Student: The target is a YcxB-like protein domain-containing protein from Bacillaceae.

Target sequence: MLCSHSYLKVDRRIEDNEQVYEENEQFIRMYHDRITTASDIFYLKDVLDITFKNMSGKKGFLYLHTTRGVYPYLTHEKPDRILQVYKEIKK

Starting nanobody, numbered sequentially: QLQLVESGGGLVQAGGSLRLSCTASGSVEFMGWFRQGPGKEREFVASIMWDGEKQYYVDSVKGRFTISRDNAKNTLYLQMNSLKSEDTAVYYCAALEDFSVNGYQHWGKGTRVTVSS

Structure prediction before any mutation:
């Protein structure tokens, strides 16, 4: 594992005819050949870019731009390390 | 619910040009084009950031296809030049809604492009 960054995964369920939202900490993990998340594995050849959109303070969205589409990850910390490592390995 | 409507597909001779359009029913952060050829899996073609500053293309279309968007019209475009028979496919618009936390990408119904020799 080269680096990791936490993100907030929001899950929705119905309880007593009411929507309930649960927030669970999950991790984006970067390896030499792939990026893994709670739900997906992306091989680096299929990752076109990683971008971050700041919302407020340190919070924002990390986006994986892939050949399968764009995947958003809500983060509480700016993912500087993962962005830096990605640029290093995609040279 | 976000809806995506493609248009502009049709029959075109090899070497010709075609312009695809996709209109979104609401605000979207990212938009892109995918295609599925006969007997093939769906493949990425191009995508564009909300502000138009970054565009991404699959290698096989670089220099021939141009992606763009008009945010005032919520419309995505794909200008396809120098078309080849291998460009024959159903072209799908894809979009990610603004501020989606666990949203999957939305897909249009597709528009067919046939390139004849």
């Amino acid at each position: 594992m080269l680096c990791s960054h936490s993100y907030l995964k929001v899950d929705r369920r119905i309880e007593d005819n009411e929507q309930v939202y649960e927030e669970n900490e999950q991790f984006i993990r970067m390896y030499h050949d792939r990026i893994t998340t709670a739900s997906d594995i992306f091989y680096l050849k299929d990752v076109l870019d990683i971008t971050f959109k700041n919302m407020s303070g340190k919070k924002g969205f990390l986006y994986l731009h892939t050949t399968r589409g764009v995947y958003p990850y809500l983060t509480h910390e700016k993912p500087d390390r993962i962005l830096q490592v990605y640029k290093e390995i995609k040279k | 619910q976000l809806q995506l409507v493609e248009s502009g597909g049709g029959l075109v001779q090899a070497g010709g040009s075609l312009r695809l359009s996709c209109t979104a029913s609401g605000s979207v952060e990212f938009m892109g084009w995918f295609r599925q050829g006969p007997g093939k899996e769906r493949e990425f073609v191009a995508s564009i950031m909300w502000d138009g500053e970054k565009q991404y293309y699959v290698d096989s279309v670089k220099g021939r296809f141009t992606i763009s968007r008009d945010n005032a019209k919520n419309t995505l475009y794909l200008q396809m030049n120098s078309l080849k028979s291998e460009d024959t496919a159903v072209y799908y618009c894809a979009a990610l809604e603004d501020f989606s936390v666990n949203g999957y990408q939305h897909w249009g119904k597709g528009t067919r492009v046939t390139v004849s020799s």

Tutor: All structures and outcomes here are computed predictions about the binding interface, not measurements.

Student: What happens with binder mutations Phe30 to Ile, Met49 to Asn and Ser100 to Glu?

Tutor: Phe30 rests against target Tyr63, His65 and Val70; the other two make only marginal contact. Predicted affinity falls. Ile30 keeps only Val70, and neither Asn49 nor Glu100 finds a steady partner, so lost packing may be responsible.

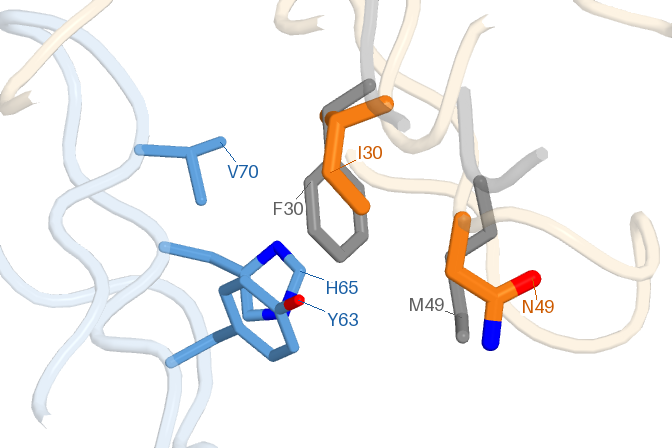
Phe30 to Ile and Met49 to Asn near target Tyr63, His65 and Val70, with old side chains gray, new ones orange and target residues blue. Dashes in these pictures mark polar contacts in a single prediction; a bond that most other predictions lack is treated as absent in the text.

Student: Back at the start, what about Phe30 to Val and Val101 to Thr?

Tutor: Besides Phe30's contacts, this involves Val101's with target Val10 and Phe61. The modelled interface deteriorates. The binder shifts, Thr101 only grazes target Pro72, and binder Glu29 loses its salt bridge to target Lys53, a plausible cost.

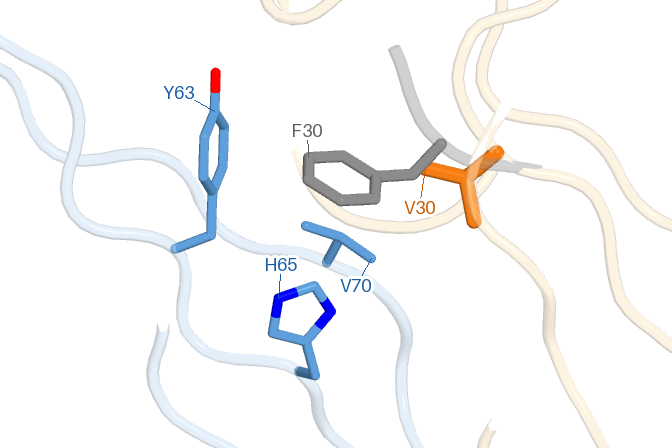
Phe30 to Val near target Tyr63, His65 and Val70.

Student: And Phe30 to Val with Leu96 to Arg and Gln105 to Phe?

Tutor: Leu96 touches target Tyr63, Val70 and Pro72, while Gln105 hydrogen-bonds to Val70's backbone. Computed binding goes down. Arg96 now bonds to that backbone, but Phe105 hardly engages, and a charge may suit this nonpolar patch poorly.

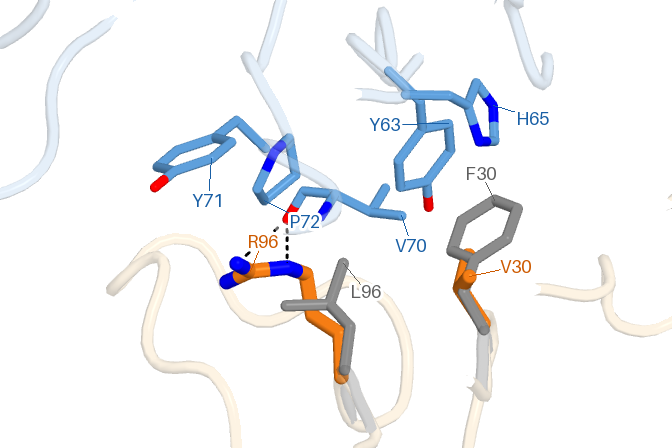
Leu96 to Arg and Phe30 to Val near target Tyr63, Val70 and Pro72.

Student: How about Ser100 to Leu, Asn102 to Trp and Gln105 to Met?

Tutor: Ser100 grazes target Phe61 and Pro72; Asn102 and Gln105 hydrogen-bond to the target backbone. Predicted affinity is essentially unchanged, so the start remains the working design. Trp102 meets target Val10, Arg12 and Tyr21, and Met105 meets Val70, perhaps offsetting the lost hydrogen bonds.

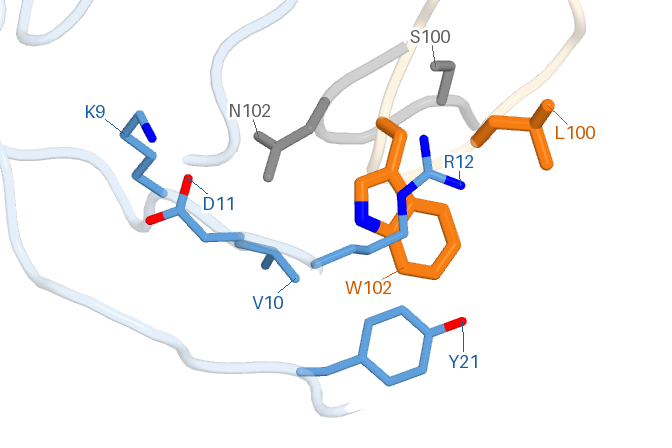
Asn102 to Trp and Ser100 to Leu, with target Val10, Arg12 and Tyr21.

Student: What of Phe30 to Val, Phe99 to Gly and Asn102 to Arg?

Tutor: Phe30 covers the target's Tyr63 patch, Phe99 touches its Met55, and Asn102 its Val10. This is expected to be a stronger binder and becomes the working design. The mutated residues hardly explain it: packing shrinks, and Arg102 nears the like-charged target Arg12. The gain may be indirect, as binder Asp98 pairs with target Lys53 and binder Met49 settles against target His65.

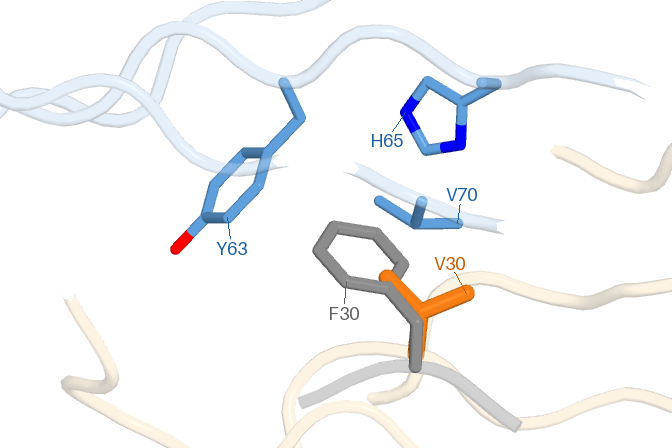
Phe30 to Val beside target Tyr63, His65 and Val70.

Student: From there, Glu29 to Tyr, Gly99 to Met and Gly103 to Leu?

Tutor: Glu29 bridges to target Lys53 and touches Tyr63; both glycines make scant contact. Predicted affinity falls sharply. The binder shifts, with Met99 on target Tyr63 and Val70, Leu103 on target Arg68, and Tyr29 unpartnered. Losing the salt bridge probably contributes.

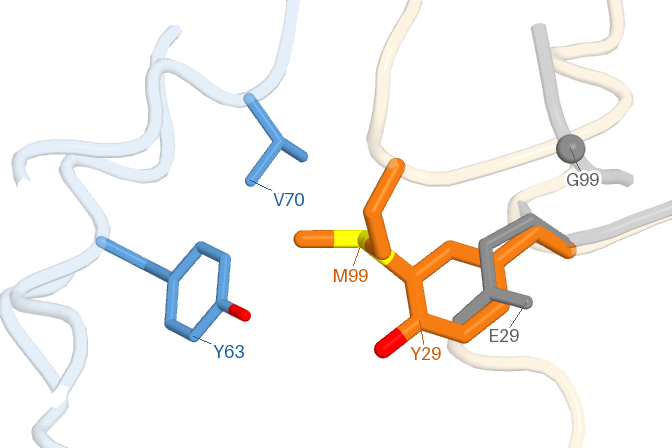
Gly99 to Met and Glu29 to Tyr, with target Tyr63 and Val70 and the old binder overlaid on the new pose.

Student: What do Leu96 to Ile and Val101 to Thr do?

Tutor: Here Leu96 contacts target Tyr63 and Pro72, and Val101 contacts target Phe61. The modelled interface improves, and both mutations are kept. Ile96 moves onto target Val70, while Thr101 adds target Leu74. Binder Phe44 also reaches target Arg68 and Gly69, suggesting a better overall fit.

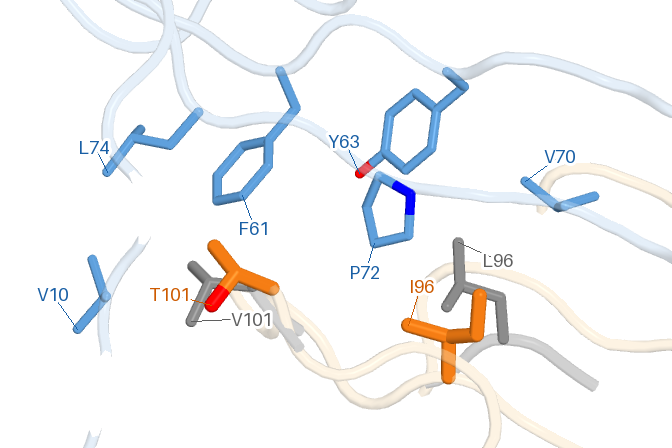
Val101 to Thr and Leu96 to Ile near target Phe61, Val70 and Leu74.

Student: And Gly99 to Phe with Arg102 to Leu?

Tutor: Gly99 skims target Phe61, and Arg102 sits near target Arg12. This design is far inferior by the score. Phe99 lands on target Tyr63 and Pro72, and Leu102 on target Tyr71. The binder shifts and loses its Glu29 salt bridge, which may outweigh any relief from repulsion.

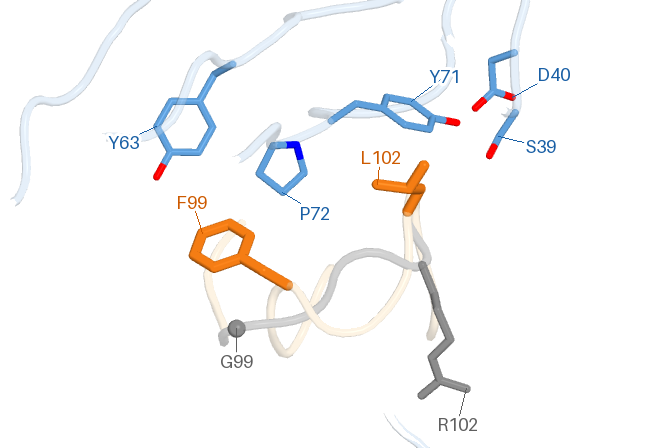
Arg102 to Leu and Gly99 to Phe near target Tyr63, Tyr71 and Pro72, with the old binder overlaid on the new pose.

Student: What about Glu29 to Ile, Val30 to Tyr and Ile96 to Leu?

Tutor: Glu29 pairs with target Lys53; Val30 and Ile96 share target Val70, with Val30 also touching Tyr63. Computed binding goes down. Leu96 broadens its contacts, but Tyr30 keeps only Val70. Ile29 preserves packing without the salt bridge, hinting that the charge matters.

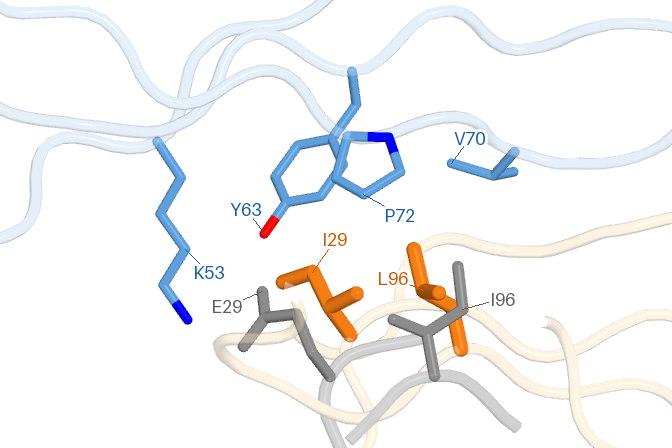
Ile96 to Leu and Glu29 to Ile near target Lys53, Tyr63, Val70 and Pro72.

Student: How do Ser100 to Val, Gly103 to Pro and Tyr104 to Arg fare?

Tutor: Ser100 and Gly103 brush target Pro72; Tyr104 lies against target Gly69 and Val70, hydrogen-bonding to the latter's backbone. A weaker binder is expected. In a shifted pose, Pro103 meets target Phe61 and Pro72, but Arg104 holds nothing steadily. Losing the aromatic ring may be the cost.

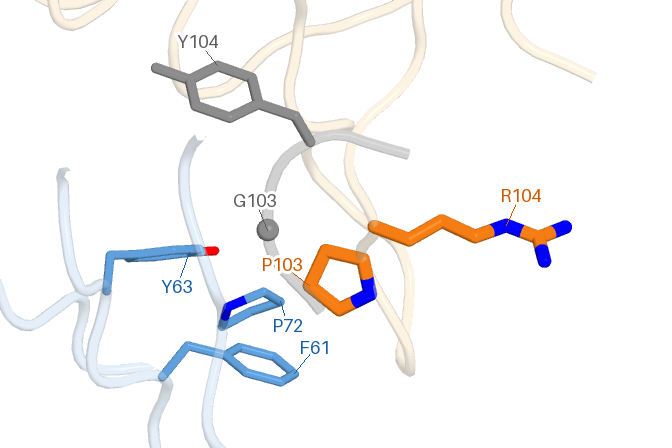
Gly103 to Pro and Tyr104 to Arg, with target Phe61, Tyr63 and Pro72 and the old binder overlaid on the new pose.

Student: And Lys54 to Gly, Tyr56 to Arg and Ser100 to Ala?

Tutor: Lys54 forms a salt bridge with target Asp49. Tyr56 hydrogen-bonds to it too, nestling against target Leu48 and His65, while Ser100 is peripheral. The modelled interface deteriorates severely. No reliable placement emerges, plausibly because both partners of Asp49 are replaced.

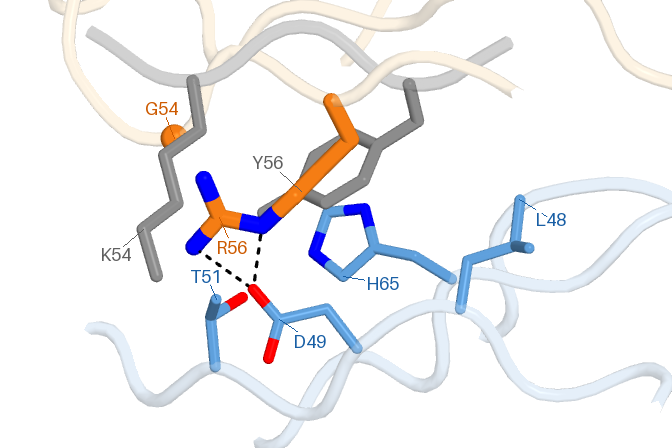
Tyr56 to Arg and Lys54 to Gly, with target Leu48, Asp49 and His65.

Student: What about Glu29 to Asp and Thr101 to Val?

Tutor: Glu29 engages target Lys53 and Tyr63, and Thr101 target Phe61 and Leu74. Predicted affinity falls. Asp29 keeps the salt bridge and hydrogen-bonds to Tyr63, while Val101 adds target Val10. The shorter acid's lost packing may matter, though the contacts give no clear answer.

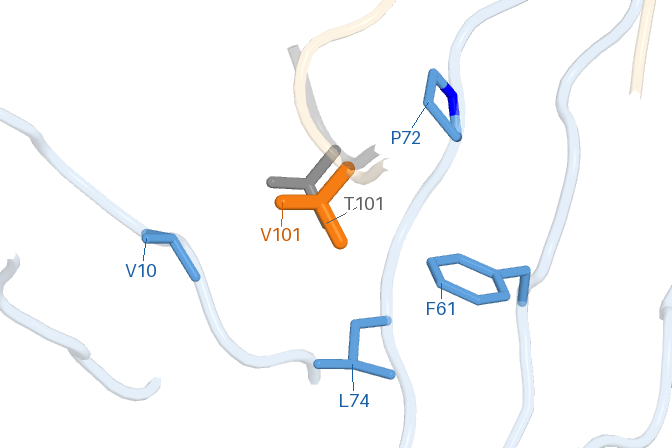
Thr101 to Val near target Val10, Phe61, Pro72 and Leu74.

Student: And Met49 to Tyr, Tyr56 to Asp and Ser100 to Met?

Tutor: Met49 touches target Tyr63 and His65, Tyr56 holds target Asp49, and Ser100 has little contact. Computed binding goes down steeply, and the binder's placement becomes uncertain. Asp56 would remove ring packing and could repel Asp49, although its effect is not isolated.

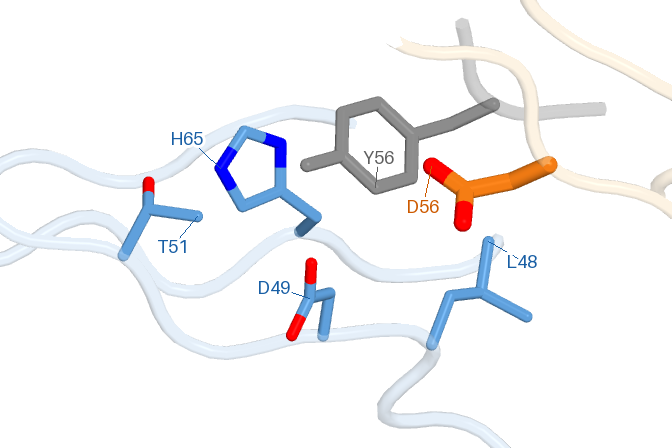
Tyr56 to Asp, with target Leu48, Asp49, Thr51 and His65.

Student: What follows from Glu29 to Arg, Asp51 to Asn and Gly99 to Ala?

Tutor: Glu29 pairs with target Lys53, Asp51 has no steady partner, and Gly99 grazes target Phe61. This is expected to be a much weaker binder. The pose moves, leaving Arg29 and Asn51 unengaged and Ala99 just reaching target Pro72. Charge reversal near Lys53 is a likely contributor.

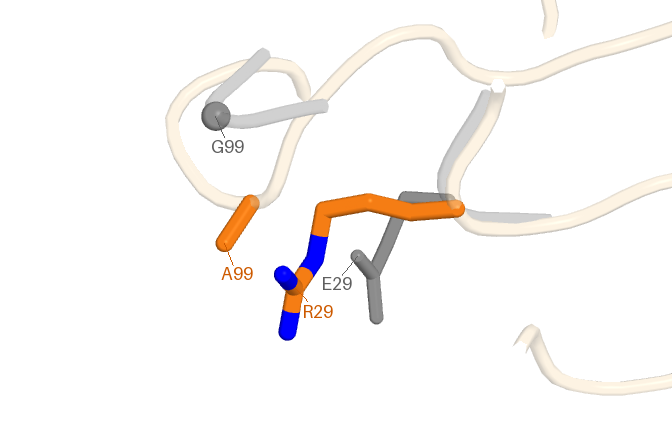
Glu29 to Arg and Gly99 to Ala, with the old binder overlaid on the new pose.

Student: How about Val28 to Thr, Gly103 to Pro and Tyr104 to Phe?

Tutor: Val28 has no lasting contact, Gly103 skims target Pro72, and Tyr104 covers target Gly69 and Val70. Predicted affinity rises, making this the working design. Thr28 stays unengaged, Pro103 meets target Tyr71, and Phe104 retains the packing without the hydrogen bond. Binder Trp50 also reaches target Lys53. Proline may usefully stiffen the loop when an aromatic neighbor remains.

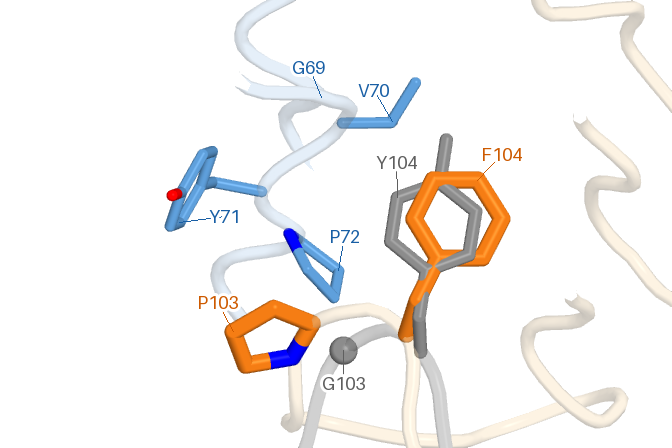
Tyr104 to Phe and Gly103 to Pro near target Gly69, Val70, Tyr71 and Pro72.

Student: And Glu29 to Trp with Met49 to Asn?

Tutor: Glu29 contacts target Lys53 and Tyr63, and Met49 target Tyr63 and His65. The modelled interface deteriorates greatly. Trp29 leans on target Lys53 and Met55, but Asn49 disengages. Losing both the salt bridge and methionine's packing probably explains it.

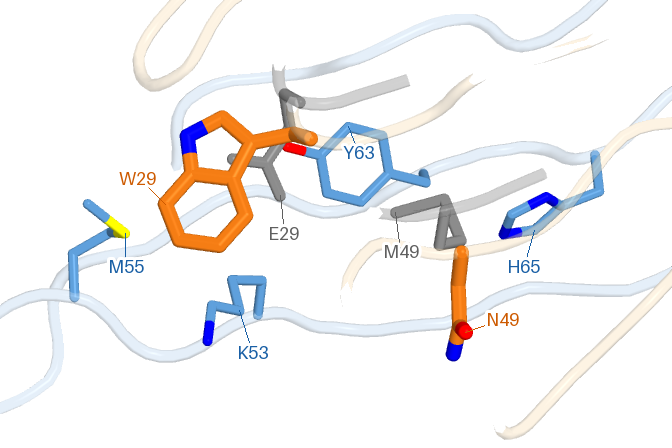
Glu29 to Trp and Met49 to Asn near target Lys53, Met55, Tyr63 and His65.

Student: Which design comes out best?

Tutor: The one combining Val28 to Thr, Phe30 to Val, Leu96 to Ile, Phe99 to Gly, Val101 to Thr, Asn102 to Arg, Gly103 to Pro and Tyr104 to Phe. It is far superior to the start by the score, with a confidently predicted interface.

Final sequence: QLQLVESGGGLVQAGGSLRLSCTASGSTEVMGWFRQGPGKEREFVASIMWDGEKQYYVDSVKGRFTISRDNAKNTLYLQMNSLKSEDTAVYYCAAIEDGSTRPFQHWGKGTRVTVSS

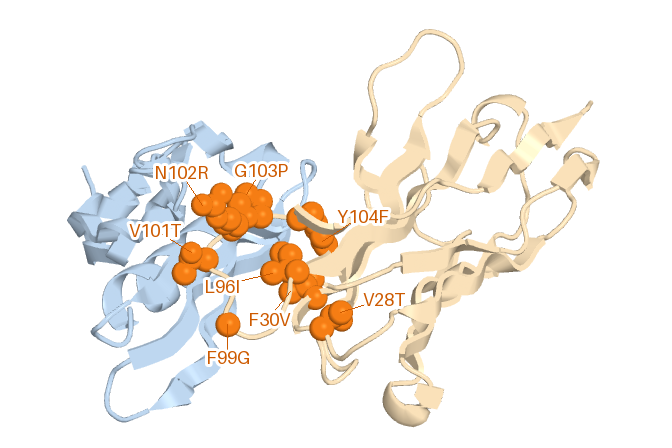
The final complex, with the target pale blue, the binder pale orange and side chains differing from the start as orange spheres.

Student: What does this target want from a binder?

Tutor: The predictions favor complementary charges around a nonpolar patch: binder Glu29 facing target Lys53, and binder Lys54 and Tyr56 facing target Asp49. The binder's hydrophobic Val30, Met49 and Ile96 cover the target's Tyr63, His65 and Val70, while its Phe44 and an aromatic residue at 104 line the target stretch from Thr67 to Val70. In the binder's long loop, Gly99, Thr101 and Pro103 are favored in combination, though the last two also appear in designs predicted to be weaker.

Because the mutations come in groups, individual credit remains an inference. Still, the predictions favor keeping Glu29 and Tyr56, and avoiding asparagine at binder position 49, arginine at 96 or 104, and anything larger than glycine at 99.